# Fitting a helical minibinder to a Maribacter receiver domain

How can a binder cover an exposed hydrophobic patch while accommodating the polar groups around it? That is the problem at this site on a response regulator receiver domain-containing protein from Maribacter, which an 86-residue minibinder meets with two helices.

Target: MKVDTVCIIDDDPICVYGTKILLNHNNFVSANILVYEDGYEALNNLTSLLKSGQRMPDIILLDLNMPVMNGWEFLDKFQKLTFRNKPQVFIVSSHFDQSEIKKGRSYELVRDFISKPLIAKNLNDIIAMSKVAV

Starting binder: MKKEEKKEIAASIFVEGMKLGSLAYKGILGIAEKKRIDRLLDKAIELQEEPDDELEDELLKEIEELKKIAKKKLKKKKKKKKKKKQ

A model of the two together, with the target as the first chain:
């Protein structure tokens, strides 16, 4: 067990289901798995946690293509917030090209891109990367 | 077969299990099938961690059986929908 809280921001219930199976298999998460179905819901709830002094998720698994507020719009607003401990964002998407990778790297919070579907290897990589960040 | 190639096969089995899980989410498969799919997914993760030819064959067979159940239930759902419209 290596992280306290993981946040899944994805409107696809199949992706959420598979991700929960992966996280639960090795007891990867010690406290909580947060799930939000679009960027607006995620931004509102995460901002509320921050303002109330509650713990931010250690890892955010962020889908780009969502209704209401997409992943890029979420990142633009979320990155402007001030954190005690910075969440680490991993972008999880079906497709992304070099221009999208370059764009993602411009966000300080974004650690990496992962191709859907999320599998066990990806989770191990996420854990390894999360331990390098301060 | 190299270890990396066996891991790719195990990952593909996990993906097939997720597709079956989507049918349970949509109400096509019931709680009994969902429990089987959950176990299938856990075993597919184990297969990714440690290759096992017997487990691989077991999971491929389970996928085939769950697909047959899904086809039968989809067929029954279509017949029930037509009956209600009469």

Every structure here, and every verdict on binding, is computed rather than measured. Each mutant alters the template, the best binder so far, and its mutations carry forward only if it becomes the new template.

## Phenylalanine 14 to methionine, isoleucine 37 to lysine

Problem: Phe14, on binder helix 1, rests against target Leu22; Ile37, on helix 2, grazes target Tyr17. If the template acquires both mutations, which way does binding move?

Solution: Sharply downward, the prediction says. No reliable pose emerges, perhaps because flexible methionine replaces a ring's packing poorly.

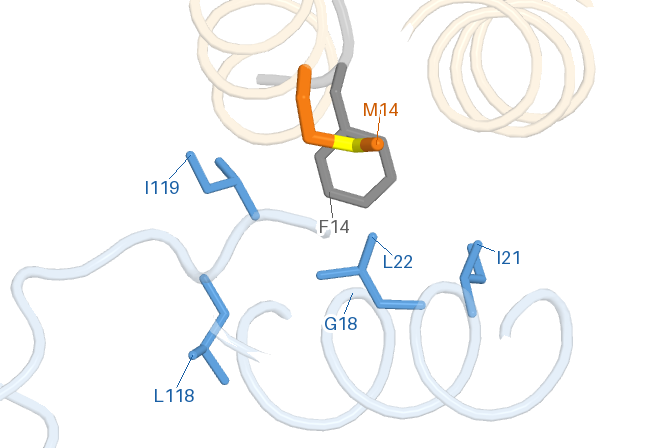
Phenylalanine 14 to methionine near target Leu22, with the old side chain gray, the new orange and target residues blue. These views use one predicted model apiece and draw its polar contacts as dashes; the description keeps to bonds found in a majority of the models.

## Phenylalanine 14 to tyrosine, aspartate 38 to valine

Problem: Phe14 contacts target Leu22, and Asp38 hydrogen-bonds to target Tyr17. Would these swaps be an upgrade?

Solution: No, a large predicted downgrade, with no dependable pose. Burying a hydroxyl or losing the hydrogen bond could be responsible.

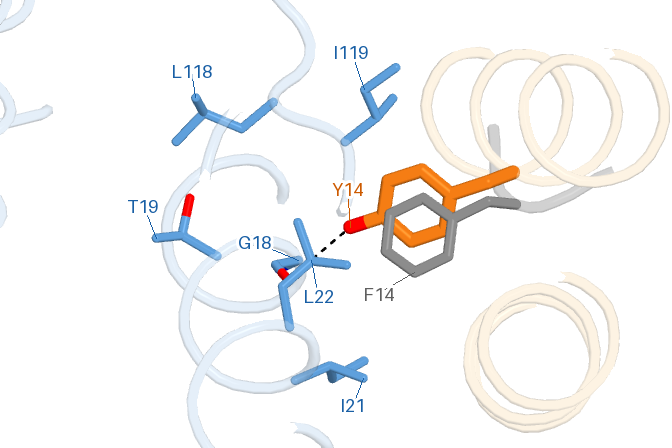
Phenylalanine 14 to tyrosine near target Gly18 and Leu22.

## Aspartate 38 to phenylalanine, aspartate 42 to tyrosine

Problem: These aspartates hydrogen-bond to target Tyr17 and His25, respectively. Are aromatic replacements deleterious?

Solution: Yes, severely so for predicted binding. The binder's placement becomes uncertain; two bulky rings may not fit where short polar groups sit.

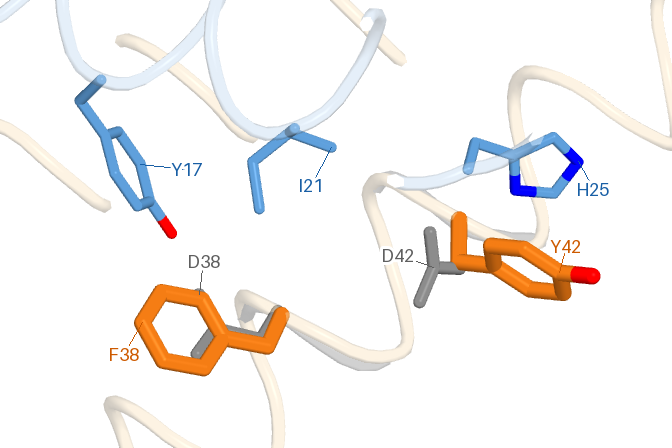
Phenylalanine 38 and tyrosine 42 replacements, overlaid on the template pose near target Tyr17 and His25.

## Phenylalanine 14 to leucine, glutamine 48 to tyrosine

Problem: Phe14 meets target Leu22, while Gln48 touches target Ala120 and hydrogen-bonds to its backbone. True or false: these mutations strengthen binding.

Solution: False; modelled binding gets much weaker, without a convincing pose. Leucine offers less surface, and tyrosine probably cannot reproduce glutamine's bond.

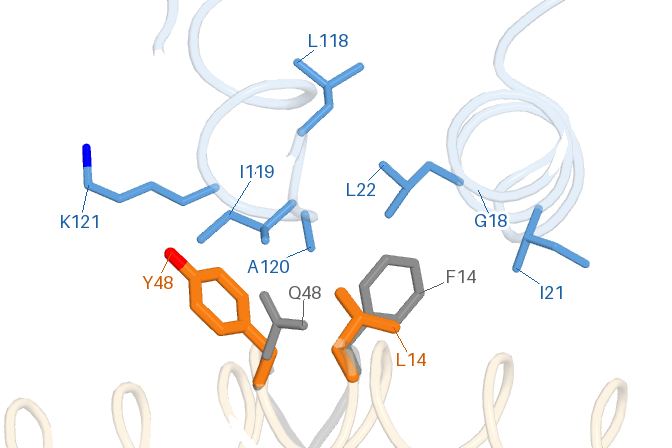
Leucine 14 and tyrosine 48 replacements, overlaid on the template pose near target Leu22 and Ala120.

## Leucine 41 to glutamine, glutamate 49 to glutamine

Problem: Leu41 lies against target Tyr17 and Ile21; Glu49 skims target His25 and Asn26. Where would two glutamines take binding?

Solution: Far downward, most likely. No clear pose is predicted, plausibly because a polar amide suits leucine's hydrophobic neighbours poorly.

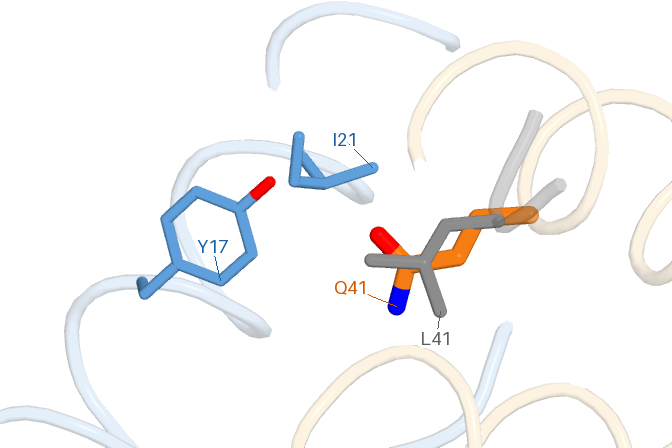
Leucine 41 to glutamine near target Tyr17 and Ile21.

## Serine 22 to arginine, aspartate 38 to valine

Problem: Ser22 touches target Ile14, and Asp38 hydrogen-bonds to target Tyr17. Suppose both are swapped: is that an upgrade?

Solution: No, a steep computed downgrade, leaving the pose unresolved. Valine cannot keep the hydrogen bond, although this pair does not isolate that loss.

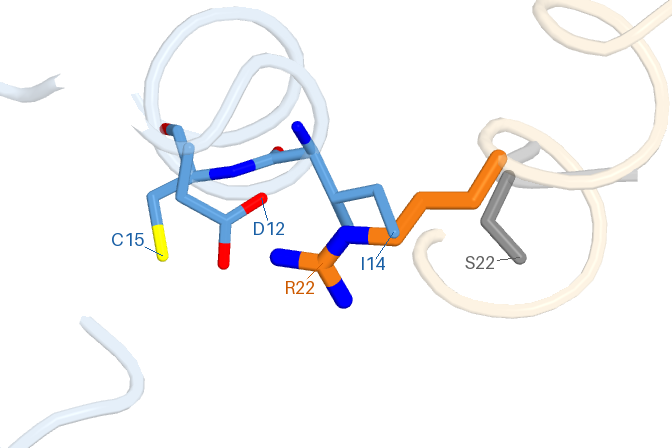
Serine 22 to arginine, overlaid on the template pose near target Asp12 and Ile14.

## Methionine 18 to threonine, isoleucine 45 to leucine, glutamine 48 to isoleucine

Problem: Met18 covers target Ile14 and Gly18; Ile45 meets target Ile21, Leu22 and His25; Gln48 bonds to target Ala120's backbone. Is this trio deleterious?

Solution: Yes, strongly, in the prediction. No trustworthy pose remains, possibly reflecting threonine's shorter reach or the lost backbone bond.

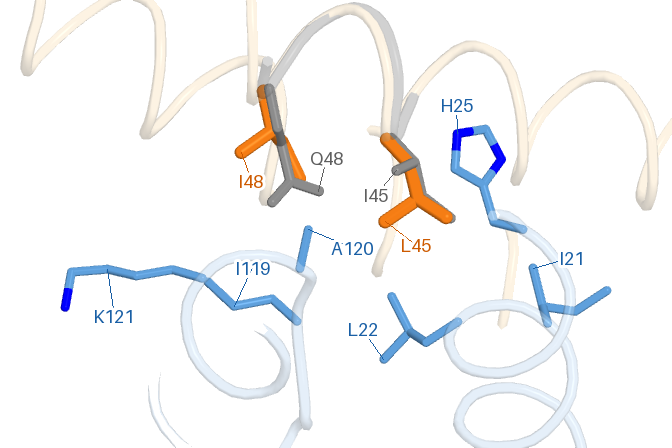
Leucine 45 and isoleucine 48 replacements, overlaid on the template pose near target Leu22 and Ala120.

## Isoleucine 45 to methionine, glutamate 49 to glutamine

Problem: Ile45 nestles among target Ile21, Leu22 and His25; Glu49 brushes target His25 and Asn26. True or false: this pair strengthens binding.

Solution: False; expected binding is far weaker and the pose doubtful. Methionine may be too long for a spot occupied by a compact, branched residue.

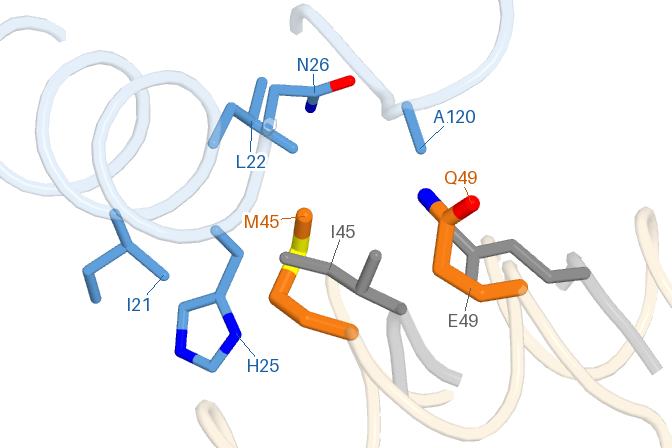
Methionine 45 and glutamine 49 replacements near target His25 and Asn26.

## Methionine 18 to leucine, serine 22 to arginine

Problem: Both binder residues contact target Ile14, and Met18 also reaches target Gly18. With these mutations, which way does binding move?

Solution: Strongly upward, by prediction, making this the new template. Both replacements touch target Ile14, and Arg22 adds a salt bridge to target Asp12. That charge pairing plausibly helps, though leucine may contribute. Arginine's earlier loss alongside Val38 suggests that its benefit depends on the accompanying mutation.

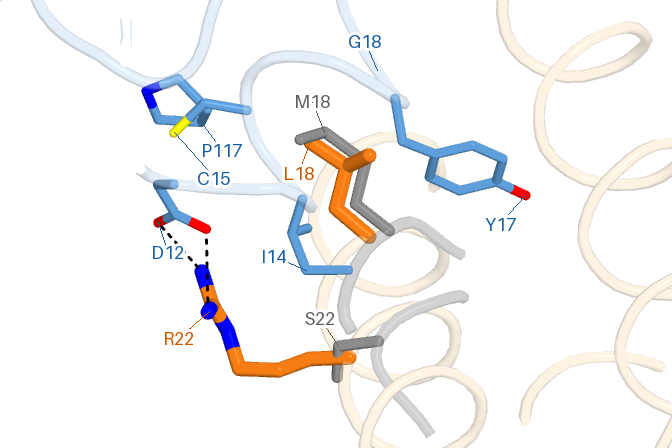
Leucine 18 and arginine 22 replacements near target Asp12 and Ile14.

## Leucine 18 to lysine, lysine 34 to glutamine, aspartate 42 to serine

Problem: Leu18 contacts target Ile14, Lys34 grazes target Tyr17, and Asp42 hydrogen-bonds to target His25. Would these swaps upgrade binding?

Solution: No, a major predicted downgrade, without a settled pose. Placing lysine's charge against hydrophobic target Ile14 is a likely cost.

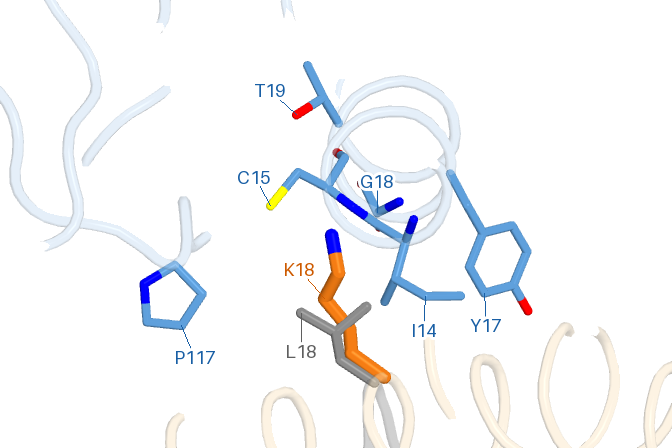
Leucine 18 to lysine, overlaid on the template pose near target Ile14.

## Lysine 34 to glutamate, leucine 41 to phenylalanine

Problem: Lys34 scarcely reaches target Tyr17, while Leu41 presses against target Tyr17 and Ile21. Are these mutations deleterious?

Solution: Yes, markedly so for modelled binding. Phe41 keeps both partners and Glu34 has no lasting contact, so the contacts leave this large drop unexplained.

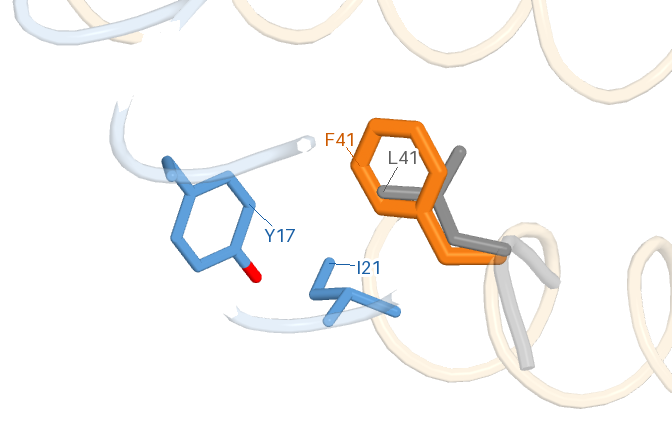
Leucine 41 to phenylalanine near target Tyr17 and Ile21.

## Valine 15 to leucine, leucine 18 to isoleucine, glutamate 46 to aspartate

Problem: Val15 meets target Pro117, Leu18 meets target Ile14, and Glu46 skims target His25. True or false: these mutations strengthen binding.

Solution: False; computed binding weakens greatly. Leu15 retains target Pro117 and Asp46 hydrogen-bonds to target His25, but Ile18 only brushes target Ile14 and Gly18. Branching nearer the backbone may spoil its fit.

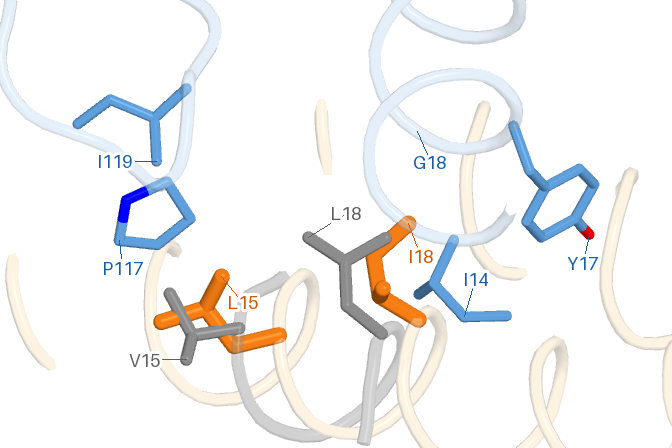
Leucine 15 and isoleucine 18 replacements near target Pro117 and Ile14.

## Phenylalanine 14 to histidine, aspartate 38 to lysine

Problem: Phe14 contacts target Leu22; Asp38 both touches and hydrogen-bonds to target Tyr17. Where would binding go in this mutant?

Solution: Far downward, most likely, with no reliable predicted pose. A more polar ring and a charge reversal could each disrupt those contacts.

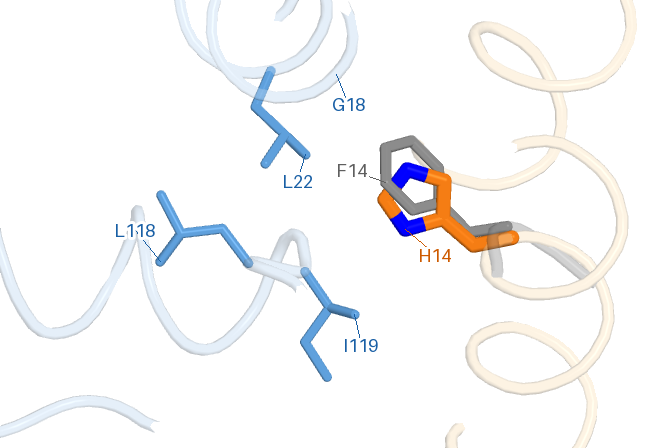
Phenylalanine 14 to histidine, overlaid on the template pose near target Leu22.

## Tyrosine 25 to phenylalanine, isoleucine 37 to methionine, aspartate 38 to isoleucine

Problem: Tyr25 covers target Pro13 and Ile14; Ile37 grazes target Tyr17, which Asp38 hydrogen-bonds. Would swapping all three be an upgrade?

Solution: No, a large modelled downgrade. Phe25 keeps its partners, Met37 makes no stable contact, and Ile38 lies against target Tyr17. Binder Phe14 and Leu18 gain target Gly18 and Pro117, respectively, but the missing hydrogen bond may outweigh that packing.

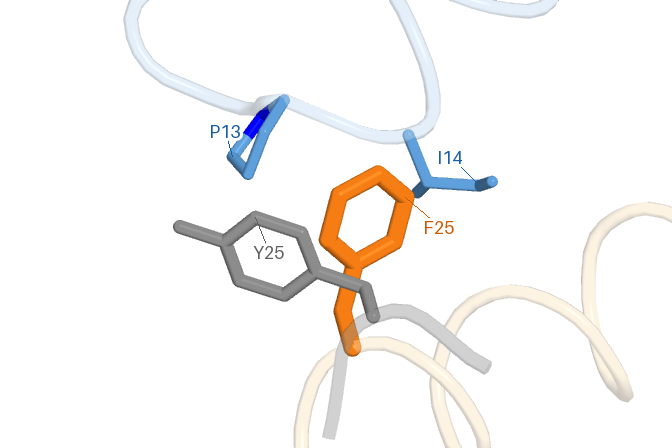
Tyrosine 25 to phenylalanine near target Pro13 and Ile14.

## Leucine 18 to phenylalanine, glutamine 48 to tryptophan

Problem: Leu18 touches target Ile14, and Gln48 bonds to target Ala120's backbone. Are these replacements deleterious?

Solution: Yes, predicted binding suffers badly. The binder finds no convincing placement, suggesting that one or both large rings crowd the interface.

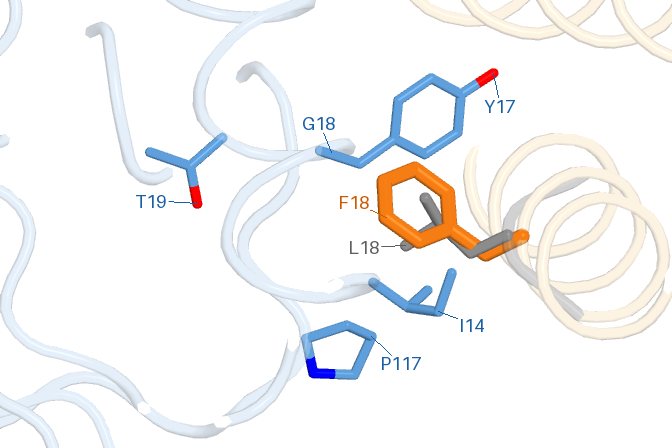
Leucine 18 to phenylalanine, overlaid on the template pose near target Ile14 and Gly18.

## Tyrosine 25 to phenylalanine, aspartate 42 to valine

Problem: Tyr25 rests on target Pro13 and Ile14, and Asp42 hydrogen-bonds to target His25. True or false: this pair strengthens binding.

Solution: True, predicted binding improves, and this becomes the template. Phe25 adds target Tyr17 to its partners. Val42 merely skims target Ile21 and His25, while binder Glu49 now hydrogen-bonds to that histidine. Broader ring packing may help, but neither mutation is isolated.

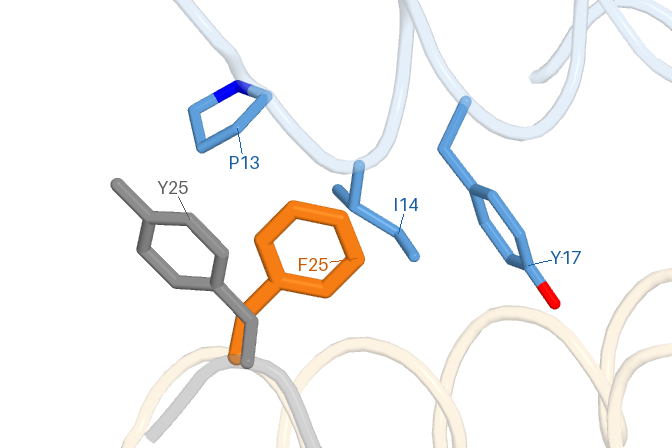
Tyrosine 25 to phenylalanine near target Pro13, Ile14 and Tyr17.

## Phenylalanine 25 to glutamine, isoleucine 45 to valine, glutamine 48 to alanine

Problem: Phe25 spans target Pro13, Ile14 and Tyr17; Ile45 meets target Ile21, Leu22 and His25; Gln48 touches target Ala120. Which way would these mutations move binding?

Solution: Downward, by prediction. Gln25 keeps only target Ile14, Val45 only target His25, and Ala48 nothing steady. Although binder Phe14 gains target Gly18, the smaller side chains probably surrender too much packing.

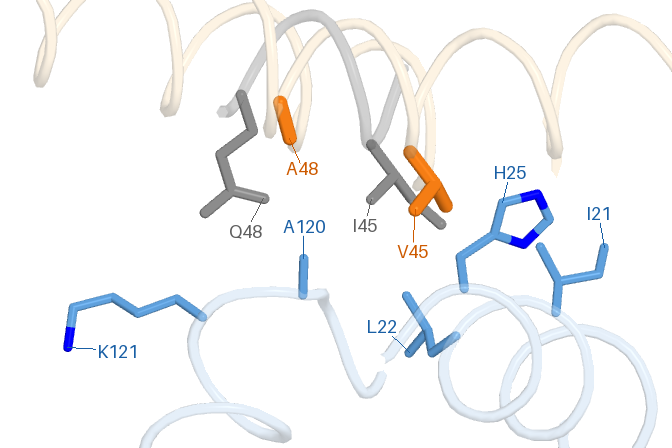
Valine 45 and alanine 48 replacements near target His25 and Ala120.

## Glycine 21 to methionine, isoleucine 45 to valine, glutamine 48 to glutamate

Problem: Gly21 hardly reaches target Ile14; Ile45 contacts target Ile21, Leu22 and His25; Gln48 meets target Ala120. Would these swaps be an upgrade?

Solution: Yes, a computed upgrade, and the new template. Met21 lies across target Ile14 and Tyr17, Val45 holds target Leu22 and His25, and Glu48 keeps target Ala120 while hydrogen-bonding to target Lys121's backbone.

Binder Ala11 and Phe14 gain target Ile119 and Gly18, respectively; binder Asp38 loses its packing on target Tyr17, and Glu49 its bond to target His25. Filling the space beside glycine and adding a backbone bond plausibly outweigh those losses.

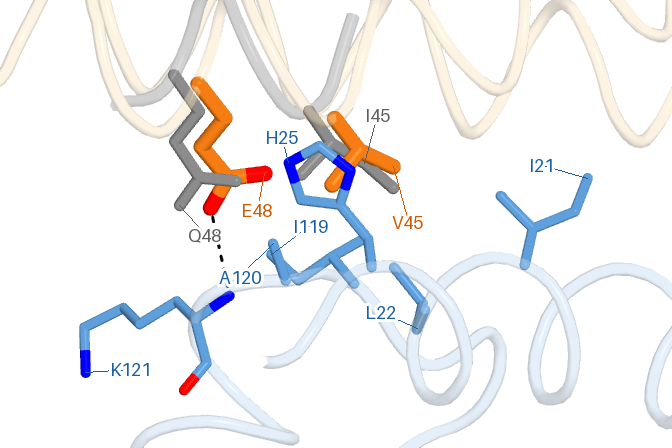
Valine 45 and glutamate 48 replacements near target Leu22, His25 and Lys121.

## Valine 15 to isoleucine, glutamate 48 to leucine

Problem: Val15 contacts target Pro117; Glu48 touches target Ala120 and bonds to target Lys121's backbone. Is this pair deleterious?

Solution: Yes, expected binding falls. Ile15 adds target Ile119 as binder Ala11 loses it, and binder Glu49 regains its bond to target His25. Leu48 keeps target Ala120 but cannot make the backbone bond, a likely cost.

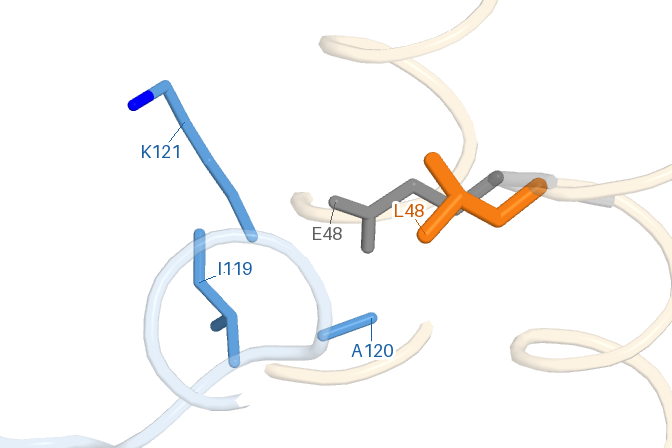
Glutamate 48 to leucine near target Ala120 and Lys121.

## What this target wants from a binder

The best design overall, with far better predicted binding than the start, carries the new residues Leu18, Met21, Arg22, Phe25, Val42, Val45 and Glu48.

Final binder: MKKEEKKEIAASIFVEGLKLMRLAFKGILGIAEKKRIDRLLVKAVELEEEPDDELEDELLKEIEELKKIAKKKLKKKKKKKKKKKQ

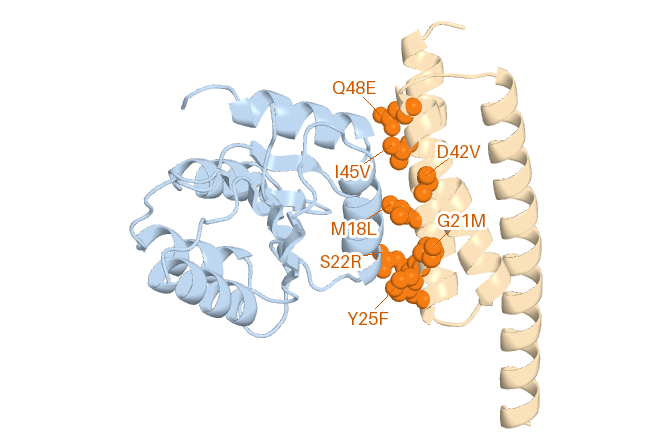
The final complex, with the target pale blue, the binder pale orange and mutated side chains as orange spheres.

On binder helix 1, the predictions favor a hydrophobic face: Phe14 against target Gly18 and Leu22, small Ala11 and Val15 against target Ile119 and Pro117, and Leu18, Met21 and Phe25 around target Ile14. Beside them, Arg22 supplies a positive charge for target Asp12.

On helix 2, they favor aliphatic Leu41 and Val45 along the target helix from Tyr17 to His25, flanked by hydrogen-bond acceptors: Asp38 for target Tyr17 and Glu48 for the target backbone at Lys121.

They disfavor replacing binder Phe14, Asp38 or Leu41, putting charged, aromatic or beta-branched residues at position 18, and making position 48 hydrophobic. Because every mutant combines mutations, these preferences remain inferences.